# Fitting a helical minibinder to a Bacteroidota polyketide cyclase/dehydrase and lipid transport protein

A positively charged lysine stands out among the phenylalanines, leucines and methionines of this binding site. The target is a Bacteroidota protein of the polyketide cyclase/dehydrase and lipid transport family, possibly a single domain of it. All structures and outcomes here are computed predictions, untested at the bench.

Target sequence: MAKPLEIVSKITKNNCMDSQLYAFVSDFRNFAAMVPEEHRDKAQFSEHSVTIQVMQSIQVSLQIIEEEPYKLIKLGSEQSKEFCIWIQLKQVAPYDTRIRITLHAEIPMMAKMFAKGKLQTFVDGFADALAQIPVYAFQGNNLN

Starting binder: MSIEKLRIMMMQNLMNLLEIMIIVVLYNELGMSDEEIAEIVKKVSAVMQPIIKELEEEEEEEEE

Predicted starting complex, target first:
């Protein structure tokens, strides 16, 4: 009886309001701006999804499947129902929002041996990246 | 921290995620064995290595 792999990030913080960070991560077009222009055609971003064409017949996707305003965004994949990413936000003070990323994936046991470290690096790195979004990036998304 | 440094971090994270999603697709859609997947992941990593090197060079410039 194999259980889904669960990877939980370290907790990071951004000196912003939860509403600012939520607005940023709830529109995937904000992430498109972070991909260098020479690589942007490899992914299709929409407000609630990203799709990457890997090969002629293979694509991978992530889409927002659940939202709890200011607190939680759950991402899912059409290619694996058990693959989920949660972005959890918790404002603990004005301009102090804590971040935790949780990832679930159902991967055969042997694949876990070489994927586990990459998954941990991903969730910790994503939590770090969200923690480092500067205030002006939130305002730029609103375009004045 | 600059937006350019953030872009480098996000690209590195995207590349890690892409490798993982490829593994998931290969297991779920193609039914490949662990050994076959390990070989493909090695080849994908080799293609990705020059891109990672470029990002590391940009990160070093940003840390000045």
């Amino acid at each position: 009886m194999a259980k889904p792999l669960e990877i939980v990030s370290k907790i990071t913080k951004n000196n912003c309001m939860d509403s600012q960070l939520y607005a940023f991560v709830s529109d995937f077009r904000n992430f498109a701006a972070m991909v260098p222009e020479e690589h942007r055609d490899k992914a299709q971003f929409s407000e609630h999804s990203v799709t990457i064409q890997v090969m002629q017949s293979i694509q991978v996707s992530l889409q927002i499947i659940e939202e709890e305003p200011y607190k939680l965004i759950k991402l899912g994949s059409e290619q694996s129902k058990e693959f989920c990413i949660w972005i959890q936000l918790k404002q603990v003070a004005p301009y102090d929002t804590r971040i935790r990323i949780t990832l679930h994936a159902e991967i055969p046991m042997m694949a876990k041996m070489f994927a586990k470290g990459k998954l941990q690096t991903f969730v910790d790195g994503f939590a770090d990246a969200l923690a480092q979004i500067p205030v002006y990036a939130f305002q730029g998304n609103n375009l004045n | 921290m600059s937006i350019e440094k953030l872009r480098i971090m996000m690209m590195q994270n995207l590349m890690n995620l892409l490798e993982i999603m490829i593994i998931v697709v290969l297991y779920n859609e193609l039914g490949m064995s662990d050994e076959e997947i390990a070989e493909i992941v090695k080849k994908v990593s080799a293609v990705m290595q020059p891109i990672i090197k470029e990002l590391e060079e940009e990160e070093e410039e940003e840390e000045e």

The binder has 64 residues in two helices, and the first helix makes most of the starting contacts. Each trial mutates the baseline, meaning the best binder so far, and is compared with it.

## Trial 1: p.Leu17Arg and p.Leu18Ile

Q: What happens when p.Leu17Arg and p.Leu18Ile alter the middle of the first helix?

A: The variant ranks lower and is dropped. In the baseline, Leu17 rests on target Phe83 and Phe122, and Leu18 on target Ile52. The variant cannot be placed reliably, so its contacts are unknown. Burying arginine's charge among aromatic rings is probably costly, though the isoleucine may contribute.

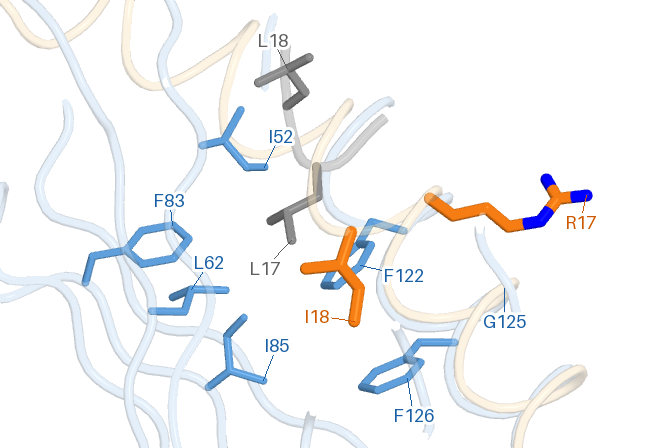
Mutations p.Leu17Arg and p.Leu18Ile are laid onto the earlier pose near target Ile52, Phe83 and Phe122, with old side chains gray, new ones orange and target residues blue. Only one of the repeated predictions is pictured each time, with dashes for its possible hydrogen bonds; the description keeps to bonds found in a majority of the models.

## Trial 2: p.Asn16Thr

Q: How does p.Asn16Thr fare in the first helix?

A: Predicted binding is essentially unchanged, and the baseline stays. Asn16 only grazes target Thr121 and Phe122, whereas threonine settles against Phe122. That small addition apparently counts for little.

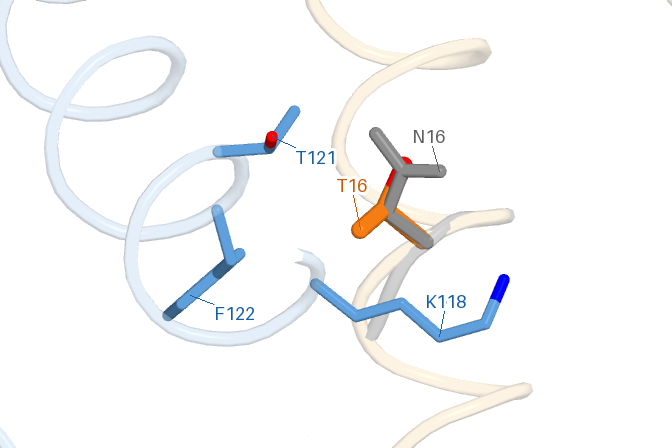
Mutation p.Asn16Thr is shown with target Lys118, Thr121 and Phe122.

## Trial 3: p.Leu6Gln and p.Ile22Phe

Q: What do p.Leu6Gln and p.Ile22Phe do at separate points along the first helix?

A: Together they underperform in silico and are discarded. Leu6 nestles among target Met34, Ala129, Gln132 and Ile133, while Ile22 meets target Val54. No dependable pose emerges for the variant. A polar amide in a largely oily patch could be responsible, as could crowding by the new ring.

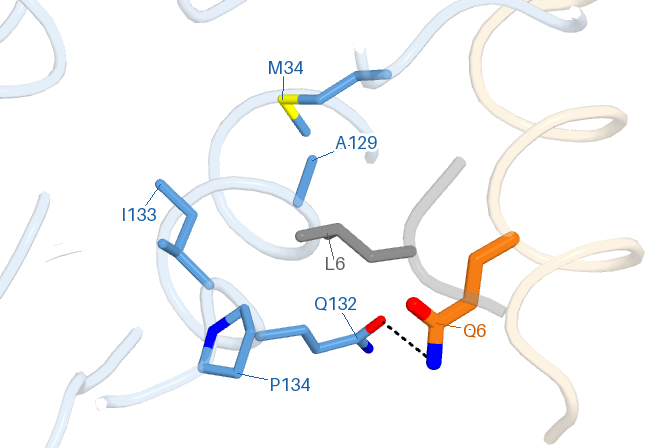
Mutation p.Leu6Gln is shown with target Met34, Ala129, Gln132 and Ile133.

## Trial 4: p.Leu14Val and p.Leu17Val

Q: What follows from shortening two leucines with p.Leu14Val and p.Leu17Val?

A: This design is inferior by the score, with an uncertain pose, and is not kept. Leu14 just brushes target Ile52, while Leu17 lies against target Phe83 and Phe122. Valine reaches less far and suits helices less well, so being hydrophobic may not be enough.

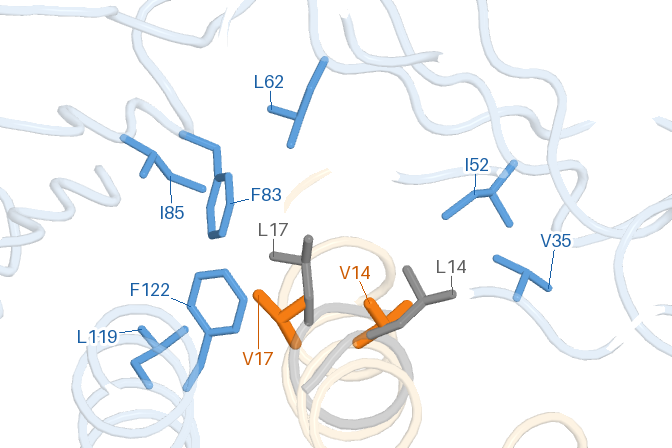
Mutations p.Leu14Val and p.Leu17Val are shown with target Ile52, Phe83 and Phe122.

## Trial 5: p.Arg7Lys and p.Asn16Tyr

Q: How do p.Arg7Lys and p.Asn16Tyr compare with the baseline?

A: They rank about level, so neither is adopted. Arg7 hydrogen-bonds to the backbone of target Ala33 and leans on Met34, close to the like-charged Arg40. Lysine retains only the Met34 contact. Tyr16 rests on target Thr121, and binder Glu29 picks up target Gln79. Small gains and losses may cancel.

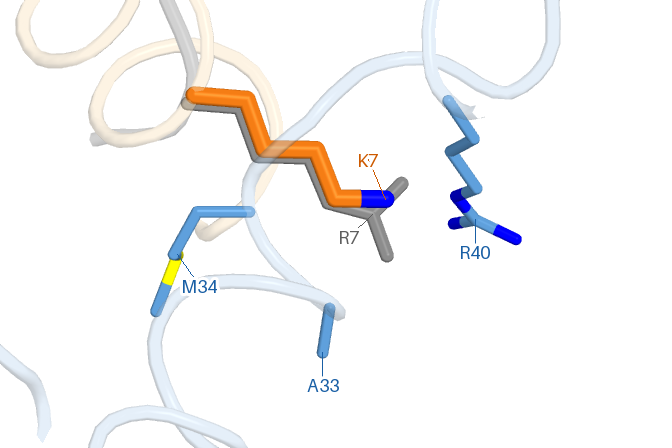
Mutation p.Arg7Lys is shown with target Ala33, Met34 and Arg40.

## Trial 6: p.Met10Phe and p.Asn16Glu

Q: What comes of p.Met10Phe with p.Asn16Glu?

A: Predicted binding is greatly improved, and the pair enters the baseline. Met10 touches target Phe31, Met34 and Ala129; phenylalanine keeps Phe31 and Met34, offering them a rigid aromatic surface. Glu16 lies against target Thr121 and Phe122 and forms a salt bridge with Lys118, which the uncharged asparagine, threonine and tyrosine cannot do.

Binder Asn13 also moves its hydrogen bond from the backbone of target Gly125 to that of Phe122, while binder Asn28 loses its bond to target Ser80. Both mutations make chemical sense, but their shares of the gain cannot be separated.

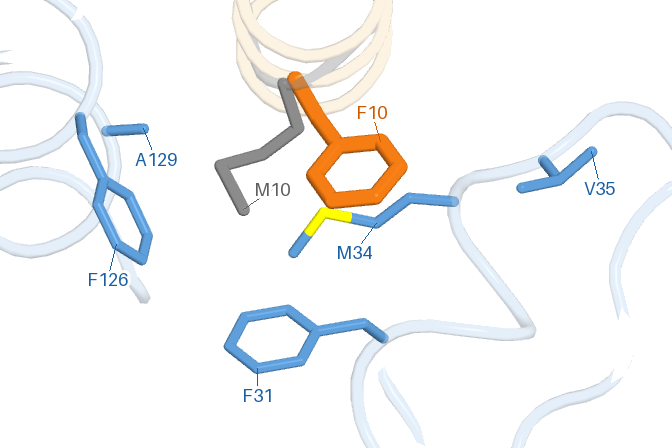
Mutation p.Met10Phe is shown with target Phe31, Met34 and Ala129.

## Trial 7: p.Leu17Val and p.Asn28Thr

Q: How does this baseline respond to p.Leu17Val and p.Asn28Thr?

A: The variant ranks far lower and is rejected. Leu17 now sits against target Leu62, Phe83 and Phe122, and Asn28 hydrogen-bonds to the backbone of target Glu106. The shorter replacements may reach neither, though the pose is too uncertain to tell. Every replacement of Leu17 accompanies a decline, but always alongside another mutation.

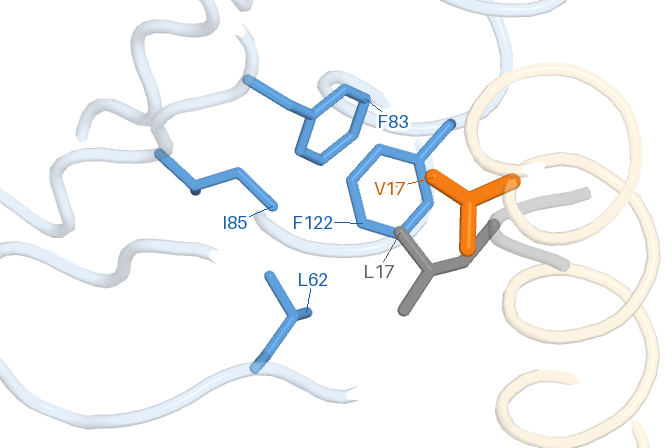
Mutation p.Leu17Val is shown with target Leu62, Phe83, Ile85 and Phe122.

## Trial 8: p.Leu26Gly

Q: What does removing a side chain with p.Leu26Gly do?

A: It outperforms the baseline in silico and is carried forward. Neither residue at this first-helix position touches the target consistently. In the second helix, binder Ile40 gains target Ile58 and binder Ile51 leaves target Pro36. The helices may settle differently, but the contacts offer no clear explanation.

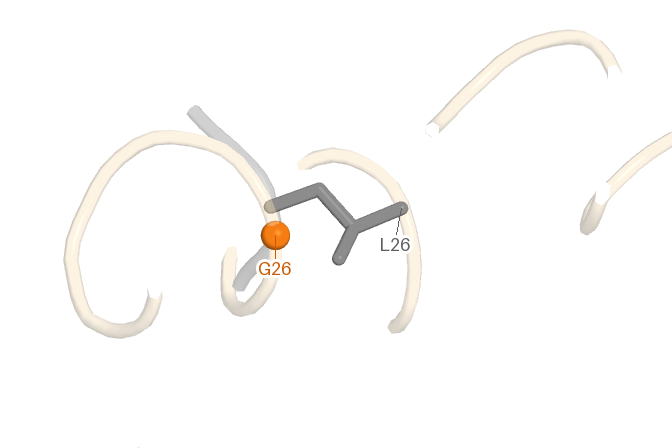
Mutation p.Leu26Gly is shown, with no target residue near enough to draw.

## Trial 9: p.Asn13Ala and p.Val25Ile

Q: Where do p.Asn13Ala and p.Val25Ile leave the design?

A: It ranks about the same, and both are set aside. Alanine still touches target Phe122 but gives up Asn13's hydrogen bond to that backbone and its contact with Phe126. Ile25 adds target Val60 to valine's contact with Gln79. Either the bond matters little or the extra packing compensates.

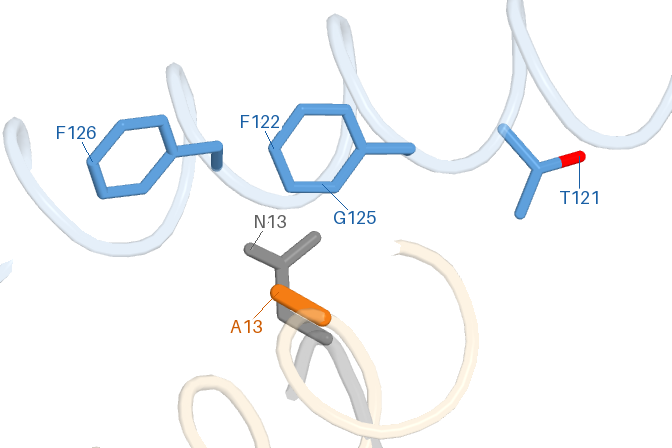
Mutation p.Asn13Ala is shown with target Phe122, Gly125 and Phe126.

## Trial 10: p.Tyr27Leu and p.Met32Leu

Q: What is the effect of p.Tyr27Leu, late in the first helix, with p.Met32Leu in the connecting loop?

A: Predicted binding is reduced, so the baseline stands. Tyr27 spans target Pro108 and Ala111, whereas leucine reaches only Pro108. Leu32 loses methionine's contact with target Ile58. The broad ring and the long, flexible chain probably cover surface that leucine cannot.

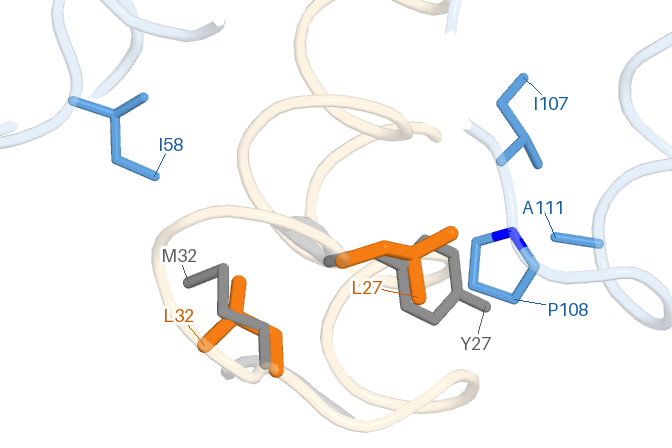
Mutations p.Tyr27Leu and p.Met32Leu are shown with target Ile58, Pro108 and Ala111.

## Trial 11: p.Ile3Arg and p.Glu19Lys

Q: What happens when p.Ile3Arg and p.Glu19Lys add positive charge to the first helix?

A: The result is inferior by the score and is not retained. Ile3 rests on target Leu143; Arg3 instead makes a backbone hydrogen bond with target Tyr136. Lys19 loses Glu19's salt bridge to target Lys118 and finds no lasting partner. The pose shifts, taking binder Leu6 off target Ala129 and Gln132. The charge reversal is a plausible cause, though not isolated.

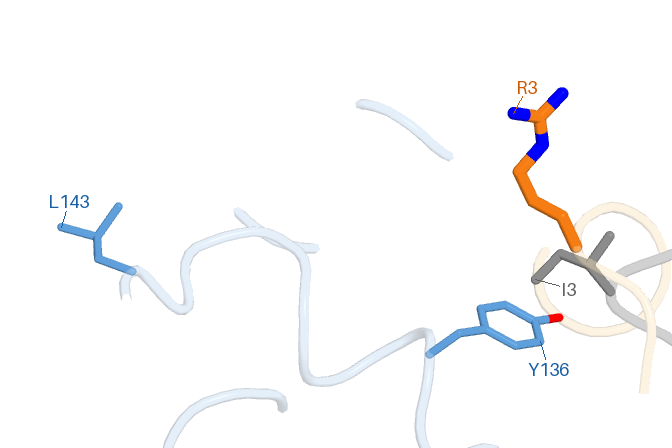
Mutation p.Ile3Arg is shown with target Tyr136 and Leu143.

## Trial 12: p.Leu18Phe and p.Glu19Arg

Q: How do the neighboring mutations p.Leu18Phe and p.Glu19Arg fare?

A: They underperform by a wide margin in silico and are dropped. Phe18 extends leucine's contact with target Ile52 to Val50, Val60, Ser61 and Leu62. Arg19, however, loses the Lys118 salt bridge, and binder Asn13 loses its bond to target Phe122. The ring may push the helix out of place, or the arginine may repel the target's lysine. Broader contact does not guarantee a better design.

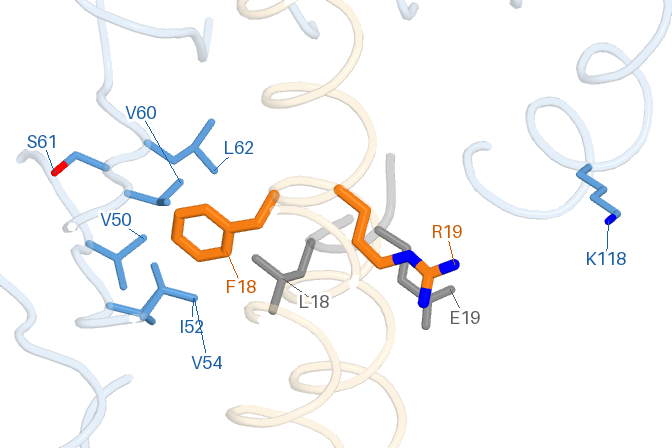
Mutations p.Leu18Phe and p.Glu19Arg are shown with target Val50, Ile52, Val60, Leu62 and Lys118.

## Trial 13: p.Val25Ile and p.Ile37Val

Q: What results from p.Val25Ile in the first helix and p.Ile37Val in the second?

A: The combination is superior by the score and becomes the baseline. Ile25 touches target Gln79, as valine does, and neither residue at position 37 has a stable target contact. Nearby, binder Ile22 gains target Ile58, while binder Val24 trades target Ile107 for Glu82. These shifts do not clearly explain the gain. Since p.Val25Ile is neutral when paired with p.Asn13Ala, it cannot simply take the credit.

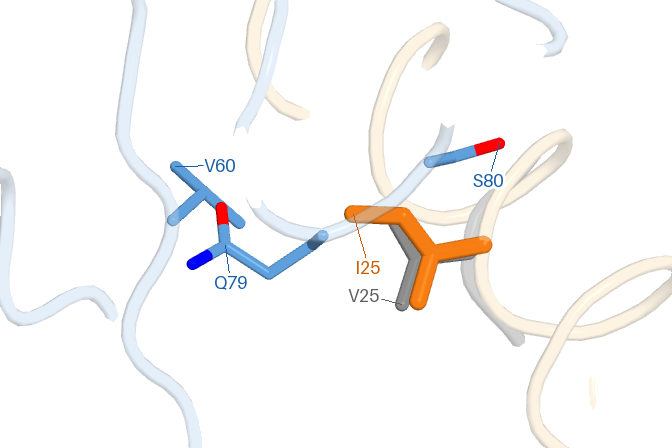
Mutation p.Val25Ile is shown with target Val60, Gln79 and Ser80.

## Trial 14: p.Arg7Gln and p.Glu64Gln

Q: What does removing charges with p.Arg7Gln and p.Glu64Gln do?

A: Predicted binding is about unchanged, and neither is kept. Gln7 stays against target Met34, shedding arginine's hydrogen bonds to Ala33 and Asn144 along with its closeness to Arg40. As with lysine, lost bonding may be offset by relieved repulsion. Position 64, at the binder's tail, stays off the target.

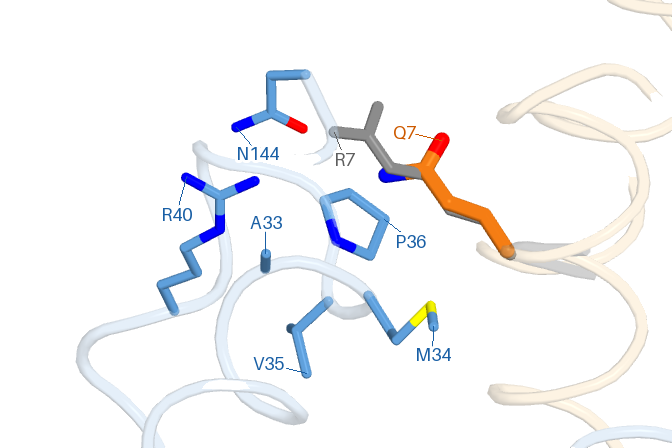
Mutation p.Arg7Gln is shown with target Ala33, Met34, Arg40 and Asn144.

## Trial 15: p.Ala38Lys

Q: How does p.Ala38Lys fare in the second helix?

A: It performs on a par with the baseline in silico and is left out. The long lysine reaches target Phe114, which alanine does not, while binder Ile23 loses target Ile107. The exchange appears to be even.

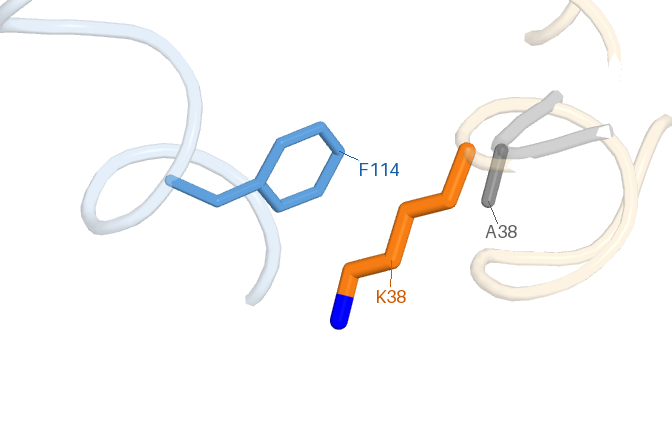
Mutation p.Ala38Lys is shown with target Phe114.

## Trial 16: p.Met9Arg and p.Val47Glu

Q: What follows when p.Met9Arg and p.Val47Glu put a charge on each helix?

A: The variant ranks lower and is discarded. Met9 lies across target Asp128, Ala129 and Gln132. Arginine touches and hydrogen-bonds to Gln132 alone, forming no salt bridge with Asp128. Glu47 loses valine's faint contact with target Val54 and Met55. The new bond probably fails to repay the lost packing.

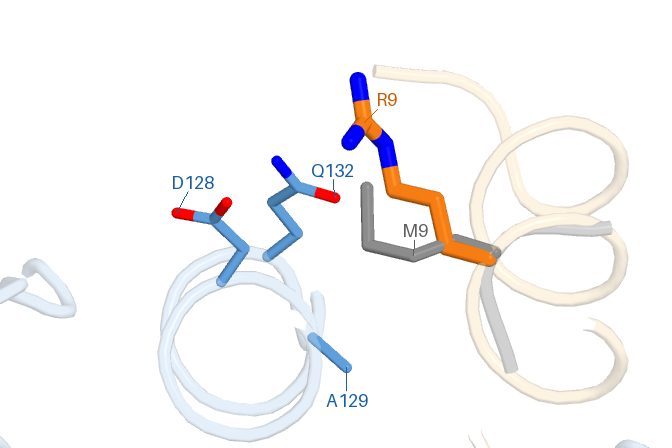
Mutation p.Met9Arg is shown with target Asp128, Ala129 and Gln132.

## Trial 17: p.Glu54Asp

Q: What does p.Glu54Asp change late in the second helix?

A: Predicted binding is practically unchanged, so glutamate remains. Glu54 sits near the like-charged target Glu38, and the shorter aspartate withdraws from it. Any repulsion there seems minor.

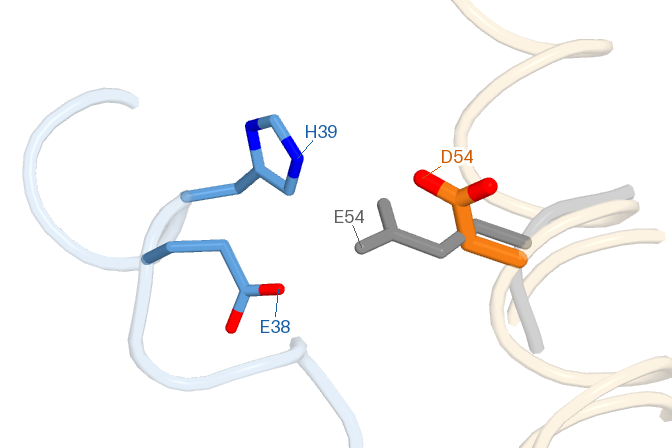
Mutation p.Glu54Asp is shown with target Glu38 and His39.

## Trial 18: p.Met1Leu and p.Phe10Leu

Q: How do p.Met1Leu and p.Phe10Leu compare with the baseline?

A: They underperform in silico and are rejected. At the binder's tip, Leu1 keeps methionine's contact with target Gln132. Leu10 retains target Phe31 and Met34 and adds Phe24, but binder Leu6 slips off target Met34 and Gln132. This fits a preference for a ring at position 10, although that position is never changed alone.

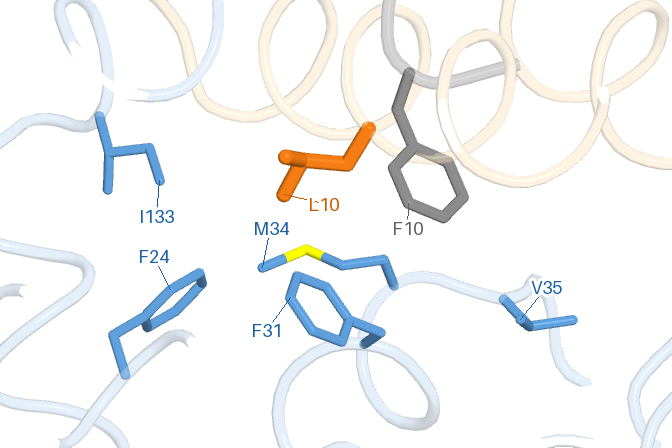
Mutation p.Phe10Leu is shown with target Phe24, Phe31 and Met34.

## Trial 19: p.Ile3Leu and p.Val47Ile

Q: What comes of p.Ile3Leu with p.Val47Ile?

A: The design ranks about the same, and the baseline holds. Leu3 rests on target Leu143 as isoleucine does, and Ile47, like valine, only skims target Val54 and Met55. Both positions seem to accept a similar hydrophobic residue.

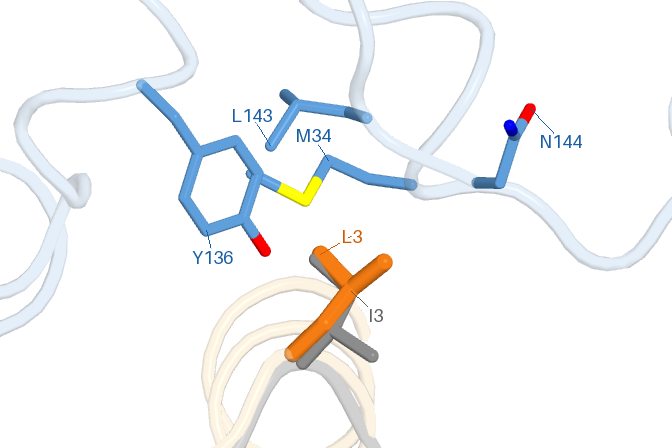
Mutation p.Ile3Leu is shown with target Met34, Tyr136, Leu143 and Asn144.

## The resulting design

The best design comes from trial 13 and carries p.Met10Phe, p.Asn16Glu, p.Val25Ile, p.Leu26Gly and p.Ile37Val. It ranks far higher than the start, and its interface is predicted with confidence.

Final binder: MSIEKLRIMFMQNLMELLEIMIIVIGYNELGMSDEEVAEIVKKVSAVMQPIIKELEEEEEEEEE

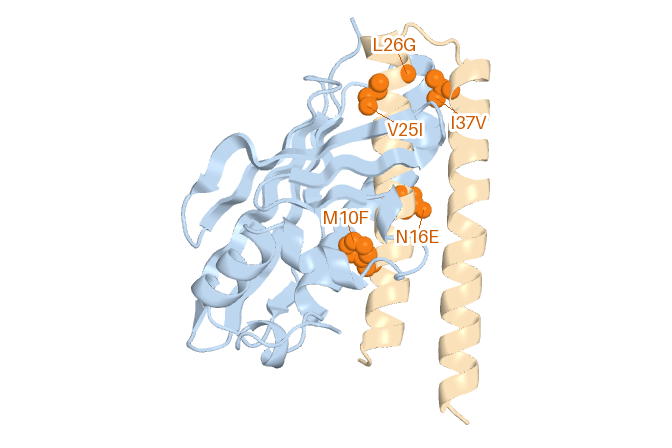
The final complex is shown with the target pale blue, the binder pale orange and side chains that differ from the start as orange spheres.

## What this target wants from a binder

The predictions favor a long helix with a mostly hydrophobic face, though paired mutations leave many individual preferences inferred. At its center are binder Phe10 against target Phe31 and Met34, and binder Leu17 against target Phe83 and Phe122. Binder Leu6, Met9, Leu18 and Tyr27 extend that face, with further packing from the never-varied Ile20 and Met21. Glutamates at binder positions 16 and 19 are favored as partners for target Lys118.

Binder position 7 tolerates lysine or glutamine, and positions 3 and 47 accept conservative hydrophobic swaps. Away from direct contact, glycine is favored over leucine at position 26, for unclear reasons.

The predictions argue against positive charge at binder position 19, polar or charged replacements at 6, 9 and 17, and smaller side chains at 10, 17 and 27. A bulky ring at 18 or 22 also calls for caution.